# Editing a minibinder against a Rhodocytophaga response regulator

The target was a response regulator from the bacterium Rhodocytophaga, or possibly one domain of it. Its binding site ran mainly across helices and neighbouring loops, mixing hydrophobic patches with hydroxyl groups and acidic side chains.

Target sequence: MERIRQLLIIDDDLASRRLMVEAAKELFVHTKIITYPNALDALSYITTYCIPTLDNPHVFCPELILLDVNLPVIDGYEFLSELHSIEGLQHNNTSILLVSSLPYEKEKRKVALFPVLGYLEKPVTLENLRFALKNILPE

Starting binder sequence: PDDEPRSPRQALALLPILLRVAERQQERFAGSGDEEAKRAIARLIEEIRAEYARVRRNGSNREAYVAGIRAARWRLLRYNL

The predicted pose of the binder on its target:
């Protein structure tokens, strides 16, 4: 899969974050995997590298974000709202996969407000991640 | 990695986000008796607004707005403001 150069993982739980990194490494051999424990740091990264400037017109943006819903300070839904509000953000094929310990049925109304690939209930495994990403994986 | 804004345009993208987060925290504490938190949040909001205005009119340099953004992020993350 040559379309994904960057994968961003946002999860405040170290164990969950490590499980996602391990699963992603199996699926994406040549992809840079970047992790953040909170949404503010992730938004700072995105505003730094995904908004072109006169001196640096080339953007370097994640094509896929694995996004925990339950985050401190800014939750996953607030992150999506802020992400979509950024002026000057270069259009790209950034896909969002939500991850949560909460059942989808409890969250489905909130999830419907955003264009996401899907919603994975924790724990994230190779198999459920592969299935959730089937439409963007080459096989 | 250096996740700090490298230009005024990037700072102007991030500062409104920090402001909305701070304003949401202000609402959370509005009904509380925690006067220290209320005062800290109000001061943070004023500082973010002032920095945004300075950057927008080219009255701030990179060193200044990076320092302001770093401080705001740290206060929001460390104290859950």
């Amino acid at each position: 899969m040559e379309r994904i150069r960057q994968l961003l993982i946002i999860d405040d739980d170290l164990a969950s974050r490590r499980l996602m990194v391990e699963a992603a490494k199996e699926l994406f051999v040549h992809t840079k995997i970047i992790t953040y424990p909170n949404a503010l740091d992730a938004l700072s990264y995105i505003t730094t590298y995904c908004i072109p400037t006169l001196d640096n017109p080339h953007v370097f943006c994640p094509e896929l974000i694995l996004l925990d819903v339950n985050l401190p300070v800014i939750d996953g839904y607030e992150f999506l709202s802020e992400l979509h509000s950024i002026e000057g953000l270069q259009h790209n094929n950034t896909s969002i996969l939500l991850v949560s310990s909460l059942p989808y049925e409890k969250e489905k109304r909130k999830v419907a407000l955003f264009p996401v690939l899907g919603y994975l209930e924790k724990p994230v495994t190779l198999e459920n991640l592969r299935f959730a990403l089937k439409n963007i994986l080459p096989e | 990695p250096d996740d700090e804004p490298r230009s005024p345009r990037q700072a102007l993208a991030l500062l409104p986000i920090l402001l909305r987060v701070a304003e949401r925290q202000q609402e959370r504490f509005a009904g509380s008796g925690d006067e220290e938190a209320k005062r800290a949040i109000a001061r943070l909001i004023e500082e973010i607004r002032a920095e945004y205005a300075r950057v927008r009119r080219n009255g701030s340099n990179r060193e200044a707005y990076v320092a302001g953004i770093r401080a705001a992020r740290w206060r929001l993350l460390r104290y859950n403001l």

The 81-residue binder laid its N-terminal loop along the target's Tyr45, Thr48 and Tyr49. Its first helix reached from target Ile51 across to Glu78, and its third sat over target Leu40 and Asp41.

Every structure and binding outcome here came from prediction, and nothing was measured. Each mutant was made from, and compared with, the best design so far, called the reference.

## 1. L18I

L18I, in the binder's first helix, left the modelled interaction about the same. Leucine had only grazed the target's Leu40, and so did isoleucine, suggesting that side-chain branching mattered little here. The starting design remained the reference.

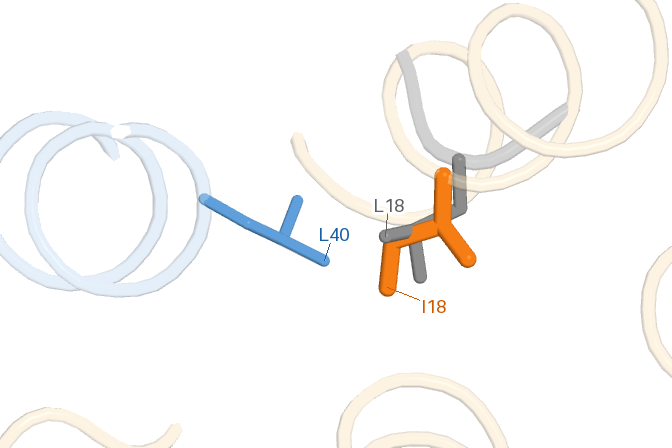
L18I near target Leu40, with the old side chain in gray, the new one in orange and the target's residue in blue. The close-ups each come from a single predicted structure, whose polar contacts are dashed; a bond that most other predictions lack is treated as absent in the text.

## 2. R6I

The loop edit R6I was predicted to destabilize the complex and was dropped. Arginine had rested against target Thr48 and Tyr49 and hydrogen-bonded to the tyrosine. Isoleucine, shorter and without a polar tip, found no lasting contact. The binder's Asp3 also lost contacts with target Ser44 and Tyr45.

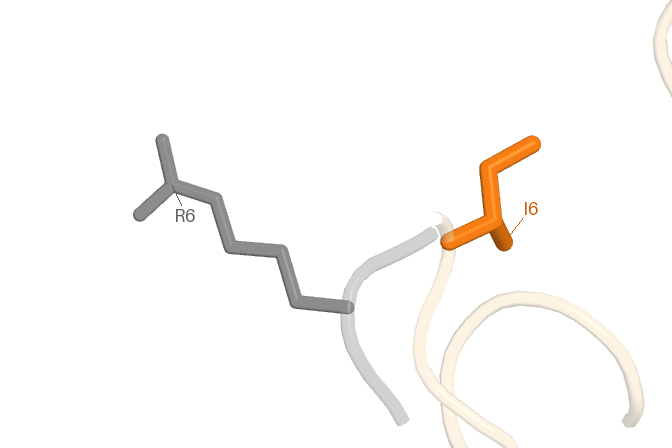
R6I, with the old binder laid onto the new pose and no target residue close enough to draw.

## 3. R73K

With R73K, in the third helix, the modelled interaction got stronger, and this mutant became the reference. Lysine preserved the positive charge, the salt bridge to target Asp41, and the hydrogen bond and packing with target Ser44. These unchanged contacts did not explain the gain.

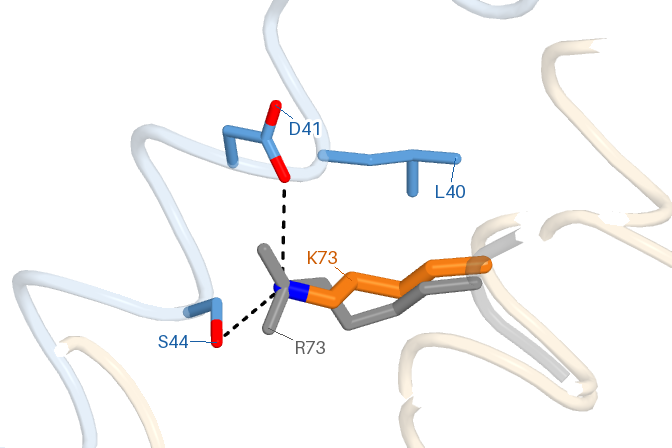
R73K beside target Leu40, Asp41 and Ser44.

## 4. L76V

L76V, also in the third helix, made the modelled interaction much weaker, so leucine stayed. Valine still lay against target Leu40, while the binder's Asp3 lost its packing with target Ser44. The shorter side chain may have filled the space less snugly, though the contacts alone did not account for so large a loss.

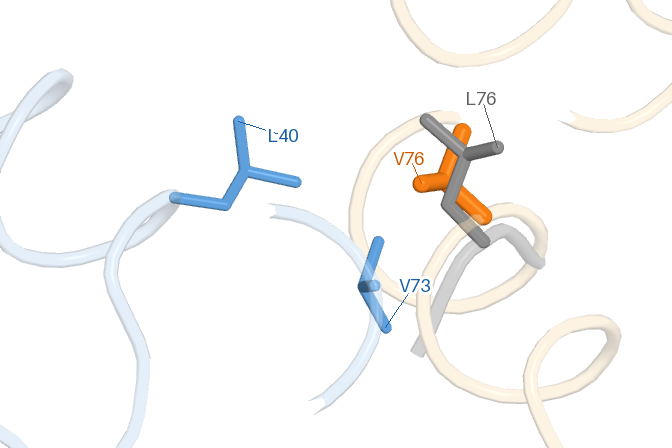
L76V with target Leu40 and Val73.

## 5. R24E

Reversing a charge in the first helix with R24E was predicted to destabilize the complex. Arginine had formed salt bridges with target Glu78 and Glu82, whereas glutamate put a negative charge beside Glu78. The binder's Arg20 also stopped packing against target Glu82. Trading attraction for repulsion was the likely cost, and the edit was discarded.

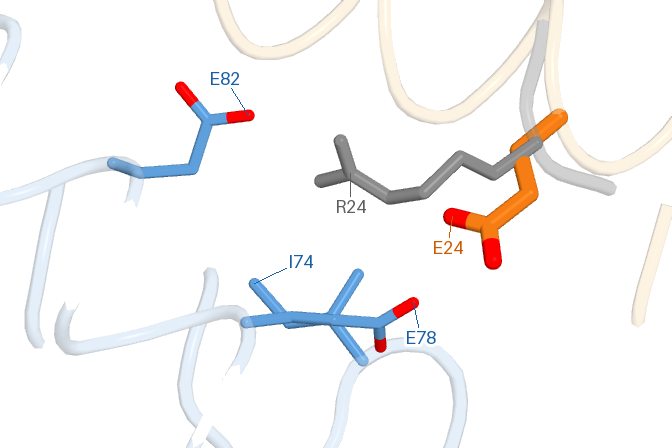
R24E near target Ile74, Glu78 and Glu82.

## 6. E4S

The loop edit E4S was predicted to stabilize the complex and joined R73K in the reference. In the preceding reference, glutamate had only brushed target Thr48; serine made a backbone hydrogen bond to it. The binder's Pro1 also settled against target Ile34 and Tyr45. Perhaps a small, neutral residue let the loop lie closer.

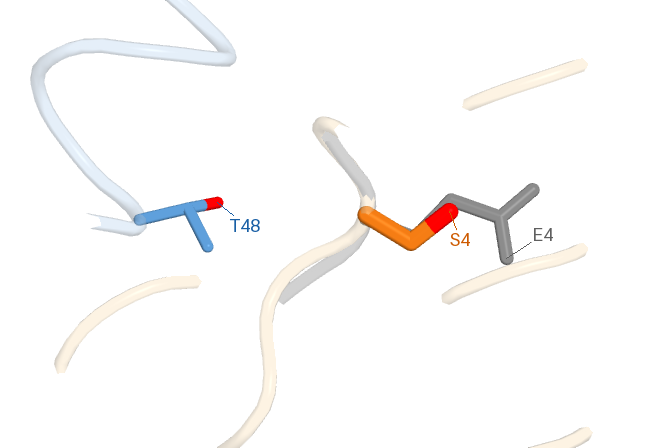
E4S beside target Thr48.

## 7. L14A

The modelled interaction got far weaker with L14A, in the first helix, and the edit was rejected. Leucine had pressed against target Ser44. The alanine mutant could not be placed reliably on the target, leaving no new contacts to interpret, but the missing bulk had plausibly helped seat the helix.

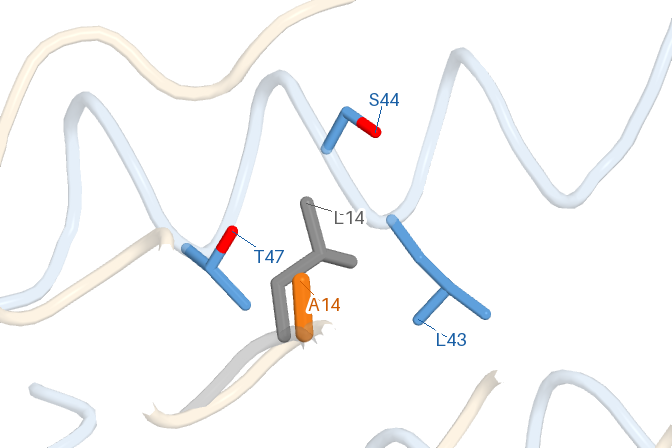
L14A laid onto the earlier design's pose, with target Leu43, Ser44 and Thr47.

## 8. D2E

Lengthening an acidic loop residue with D2E weakened the modelled interaction, so aspartate was retained. The backbone hydrogen bond to target Tyr49 survived, but binder Pro1 came away from target Ile34 and Tyr45, and binder Asp3 lost its packing with target Ser44. The extra methylene seemed to unsettle its neighbours.

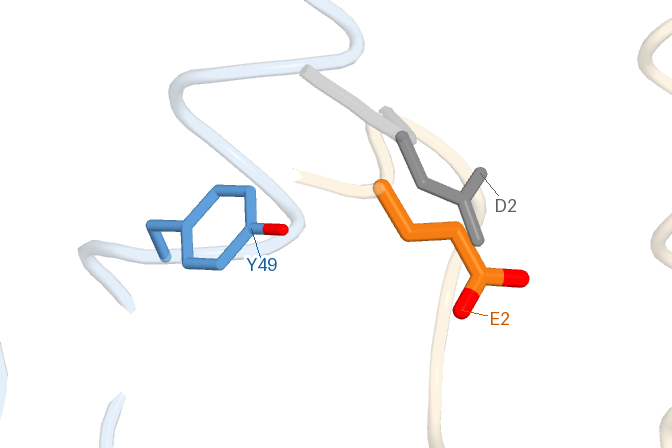
D2E next to target Tyr49.

## 9. D3H

D3H, one step along the loop, had no clear effect on predicted stability and was not kept. Aspartate had sat near the like-charged target Asp41, touching target Ser44 and Tyr45 and bonding through its backbone to Thr48. Histidine removed that negative charge, kept the other contacts and added packing against target Tyr36 and Asp41. Why this brought no gain was unclear.

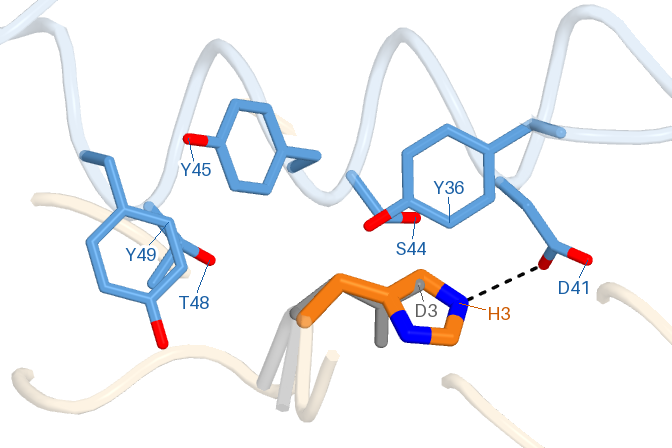
D3H among target Tyr36, Asp41, Ser44, Tyr45, Thr48 and Tyr49.

## 10. N80W

Near the end of the third helix, N80W left the modelled interaction essentially level. Asparagine had skimmed target Val73, and tryptophan, for all its size, made no consistent contact. Binder Leu14 gained packing against target Thr47, but the reference stood.

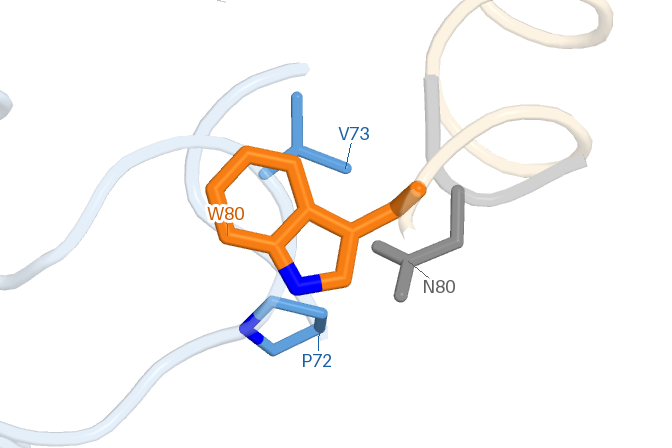
N80W near target Pro72 and Val73.

## 11. I17V

Predicted stability held steady with I17V, in the first helix, and the edit was not adopted. Valine met target Glu82 and Ile86 as isoleucine had, and binder Gln10 picked up a contact with target Ile51. This position could apparently spare a carbon.

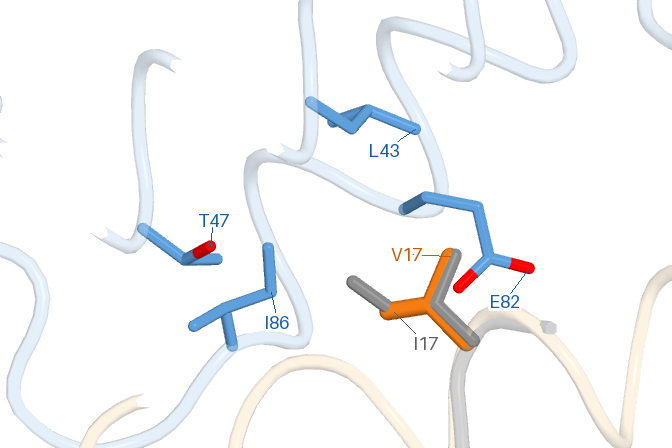
I17V with target Leu43, Thr47, Glu82 and Ile86.

## 12. N80V

N80V was predicted neither to stabilize nor to destabilize the complex, so asparagine remained. Valine turned a glancing contact with target Val73 into packing against both Pro72 and Val73. Together with the tryptophan mutant, this suggested that the tip of the third helix contributed little.

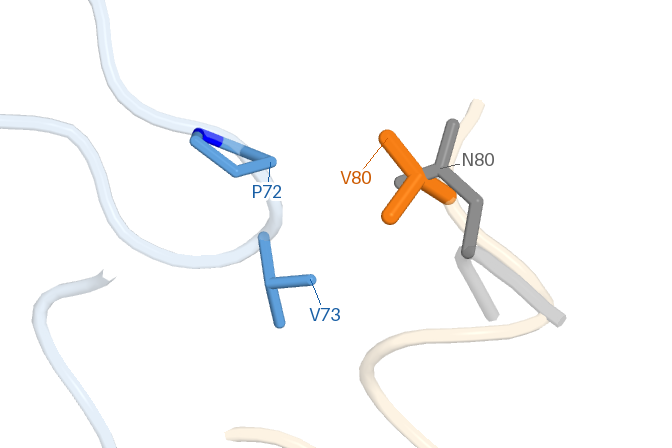
N80V beside target Pro72 and Val73.

## 13. L76E

L76E was predicted to destabilize the complex severely and was discarded. Leucine had given target Leu40 a hydrophobic partner, while the glutamate mutant had no dependable binding pose. Burying a charge there would probably be costly. Since valine had also fared badly, this third-helix position appeared to need both leucine's reach and its nonpolar character.

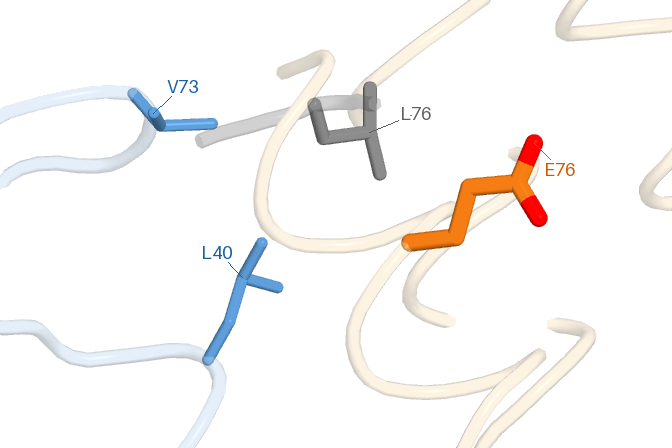
L76E laid onto the earlier design's pose, with target Leu40 and Val73.

## 14. L14R

L14R made the modelled interaction far weaker and was not carried forward. Where leucine had simply leaned on target Ser44, arginine packed against target Ser44 and Thr47 and hydrogen-bonded to both, as well as to Thr48. However, binder Pro1 lost target Ile34 and Tyr45, and binder Ser4 lost its bond to target Thr48.

New hydrogen bonds may not repay the cost of stripping water from a charge. Read alongside the alanine mutant, the result pointed to a need for moderate hydrophobic bulk.

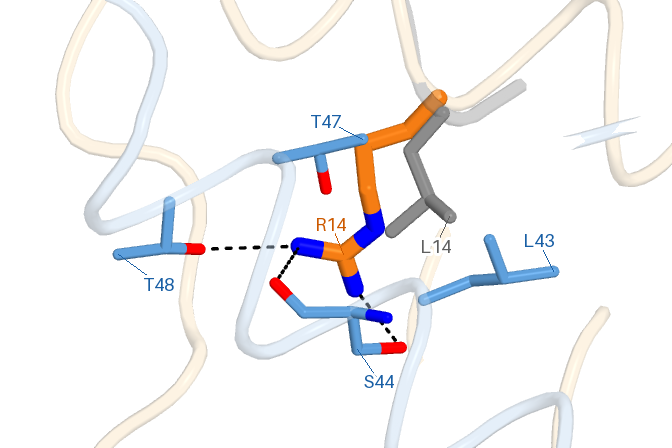
L14R with target Leu43, Ser44, Thr47 and Thr48.

## 15. L77E

The modelled interaction got weaker with L77E, in the third helix, and leucine stayed. It had covered target Asn38, Leu40 and Val73. Glutamate held on to Val73 alone and brought its charge close to target Asp41, so lost packing and repulsion probably both contributed.

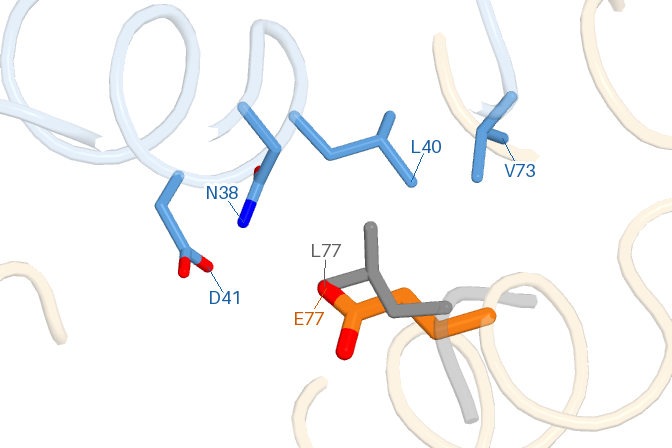
L77E near target Asn38, Leu40, Asp41 and Val73.

## 16. R6F

Back in the loop, R6F was predicted to destabilize the complex greatly and was rejected. Phenylalanine gave up arginine's hold on target Thr48 and Tyr49 and merely grazed Ser44. Binder Pro1 lost its packing, and binder Asp2 its backbone bond to target Tyr49. Both hydrophobic replacements had disturbed nearby contacts, suggesting that arginine anchored the loop.

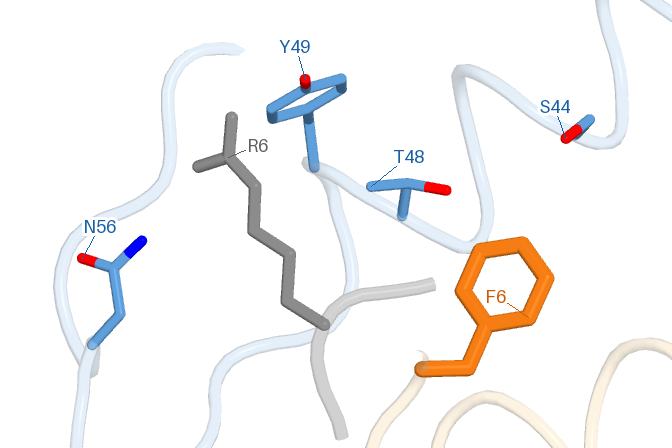
R6F with target Ser44, Thr48, Tyr49 and Asn56.

## 17. D3I

The loop edit D3I strengthened the modelled interaction and entered the reference alongside E4S and R73K. Isoleucine removed the negative charge near target Asp41, nestled against target Tyr36, Asp41, Ser44 and Tyr45, and kept the backbone bond to Thr48. Binder Pro1 exchanged target Ile34 for Tyr49.

Histidine had reached the same residues without a gain, so charge removal alone seemed insufficient. An aliphatic side chain may have suited this tyrosine-lined patch better.

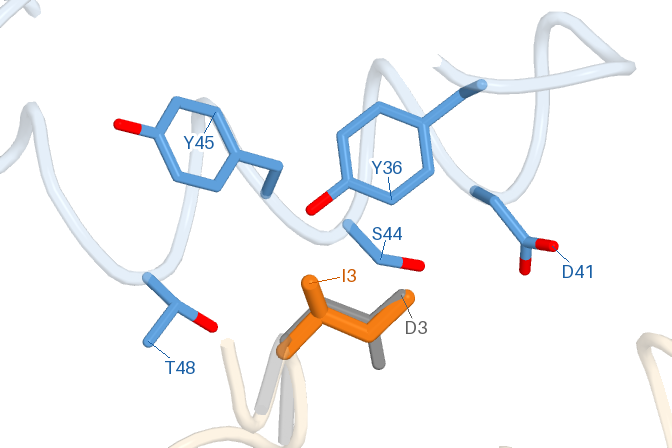
D3I among target Tyr36, Asp41, Ser44, Tyr45 and Thr48.

## 18. L77F

L77F left predicted stability about where it was and was not kept. Phenylalanine preserved leucine's contacts with target Asn38, Leu40 and Val73 and extended to Pro72, while binder Gln10 lost its packing with target Thr47. This third-helix position appeared to tolerate a larger hydrophobic group without rewarding it.

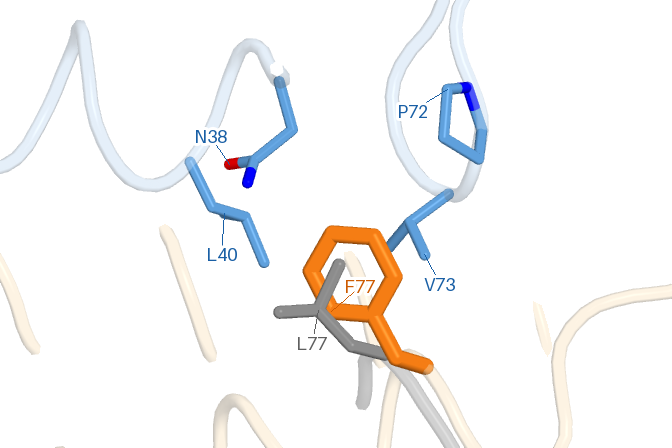
L77F with target Asn38, Leu40, Pro72 and Val73.

## 19. I3L

With I3L, the modelled interaction was much the same, and isoleucine remained. Leucine reproduced its contacts with target Tyr36, Asp41, Ser44, Tyr45 and Thr48, consistent with either aliphatic shape fitting. Binder Ile17 gained target Leu43, while binder Ser4 lost its backbone bond to target Thr48, hinting that this bond was not essential.

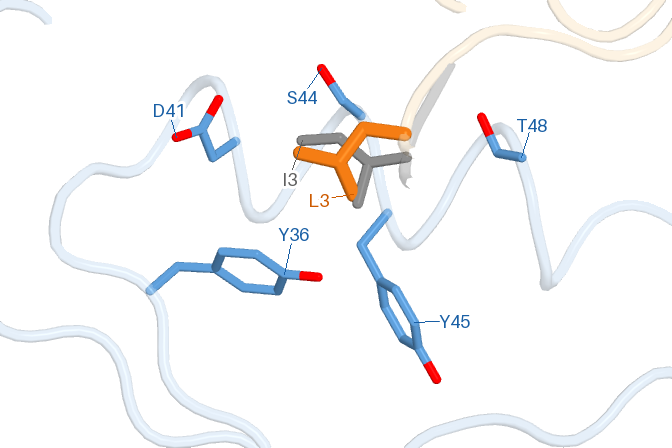
I3L among target Tyr36, Asp41, Ser44, Tyr45 and Thr48.

## What this target wants from a binder

The best design carried D3I, E4S and R73K. Its modelled interaction was far stronger than the starting design's, and its interface was predicted with confidence.

Final binder sequence: PDISPRSPRQALALLPILLRVAERQQERFAGSGDEEAKRAIARLIEEIRAEYARVRRNGSNREAYVAGIRAAKWRLLRYNL

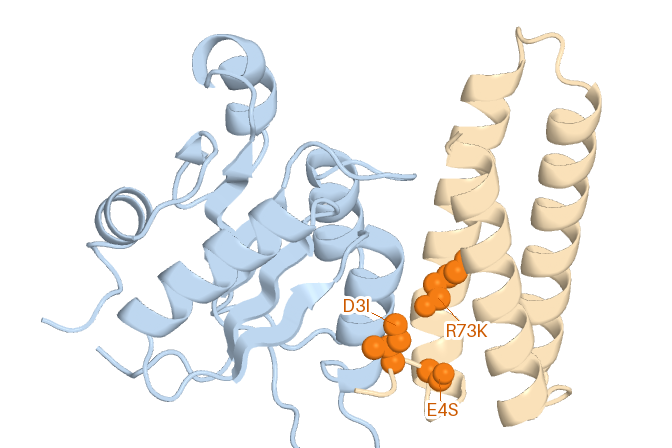
The final complex, with the target in pale blue, the binder in pale orange and the side chains changed by D3I, E4S and R73K as orange spheres.

In the binder's loop, the predictions favored isoleucine or leucine at position 3, against target Tyr36 and Tyr45, and arginine at position 6, against target Thr48 and Tyr49. Aspartate at position 2 and serine at position 4 each did better than glutamate.

In the binder's helices, they favored leucine at position 14, over target Ser44, and at position 76, over target Leu40, with leucine or phenylalanine at 77. Positive charges suited the target's acids: binder Arg24 faced Glu78 and Glu82, and binder Lys73 outperformed arginine at Asp41. Binder positions 17, 18 and 80 were indifferent to the edits tried.

The predictions argued against shrinking or charging binder Leu14 and Leu76, replacing binder Arg6 with a hydrophobic residue, or placing glutamate near the target's acidic side chains. Additional contacts alone were no guarantee of a stronger modelled interaction.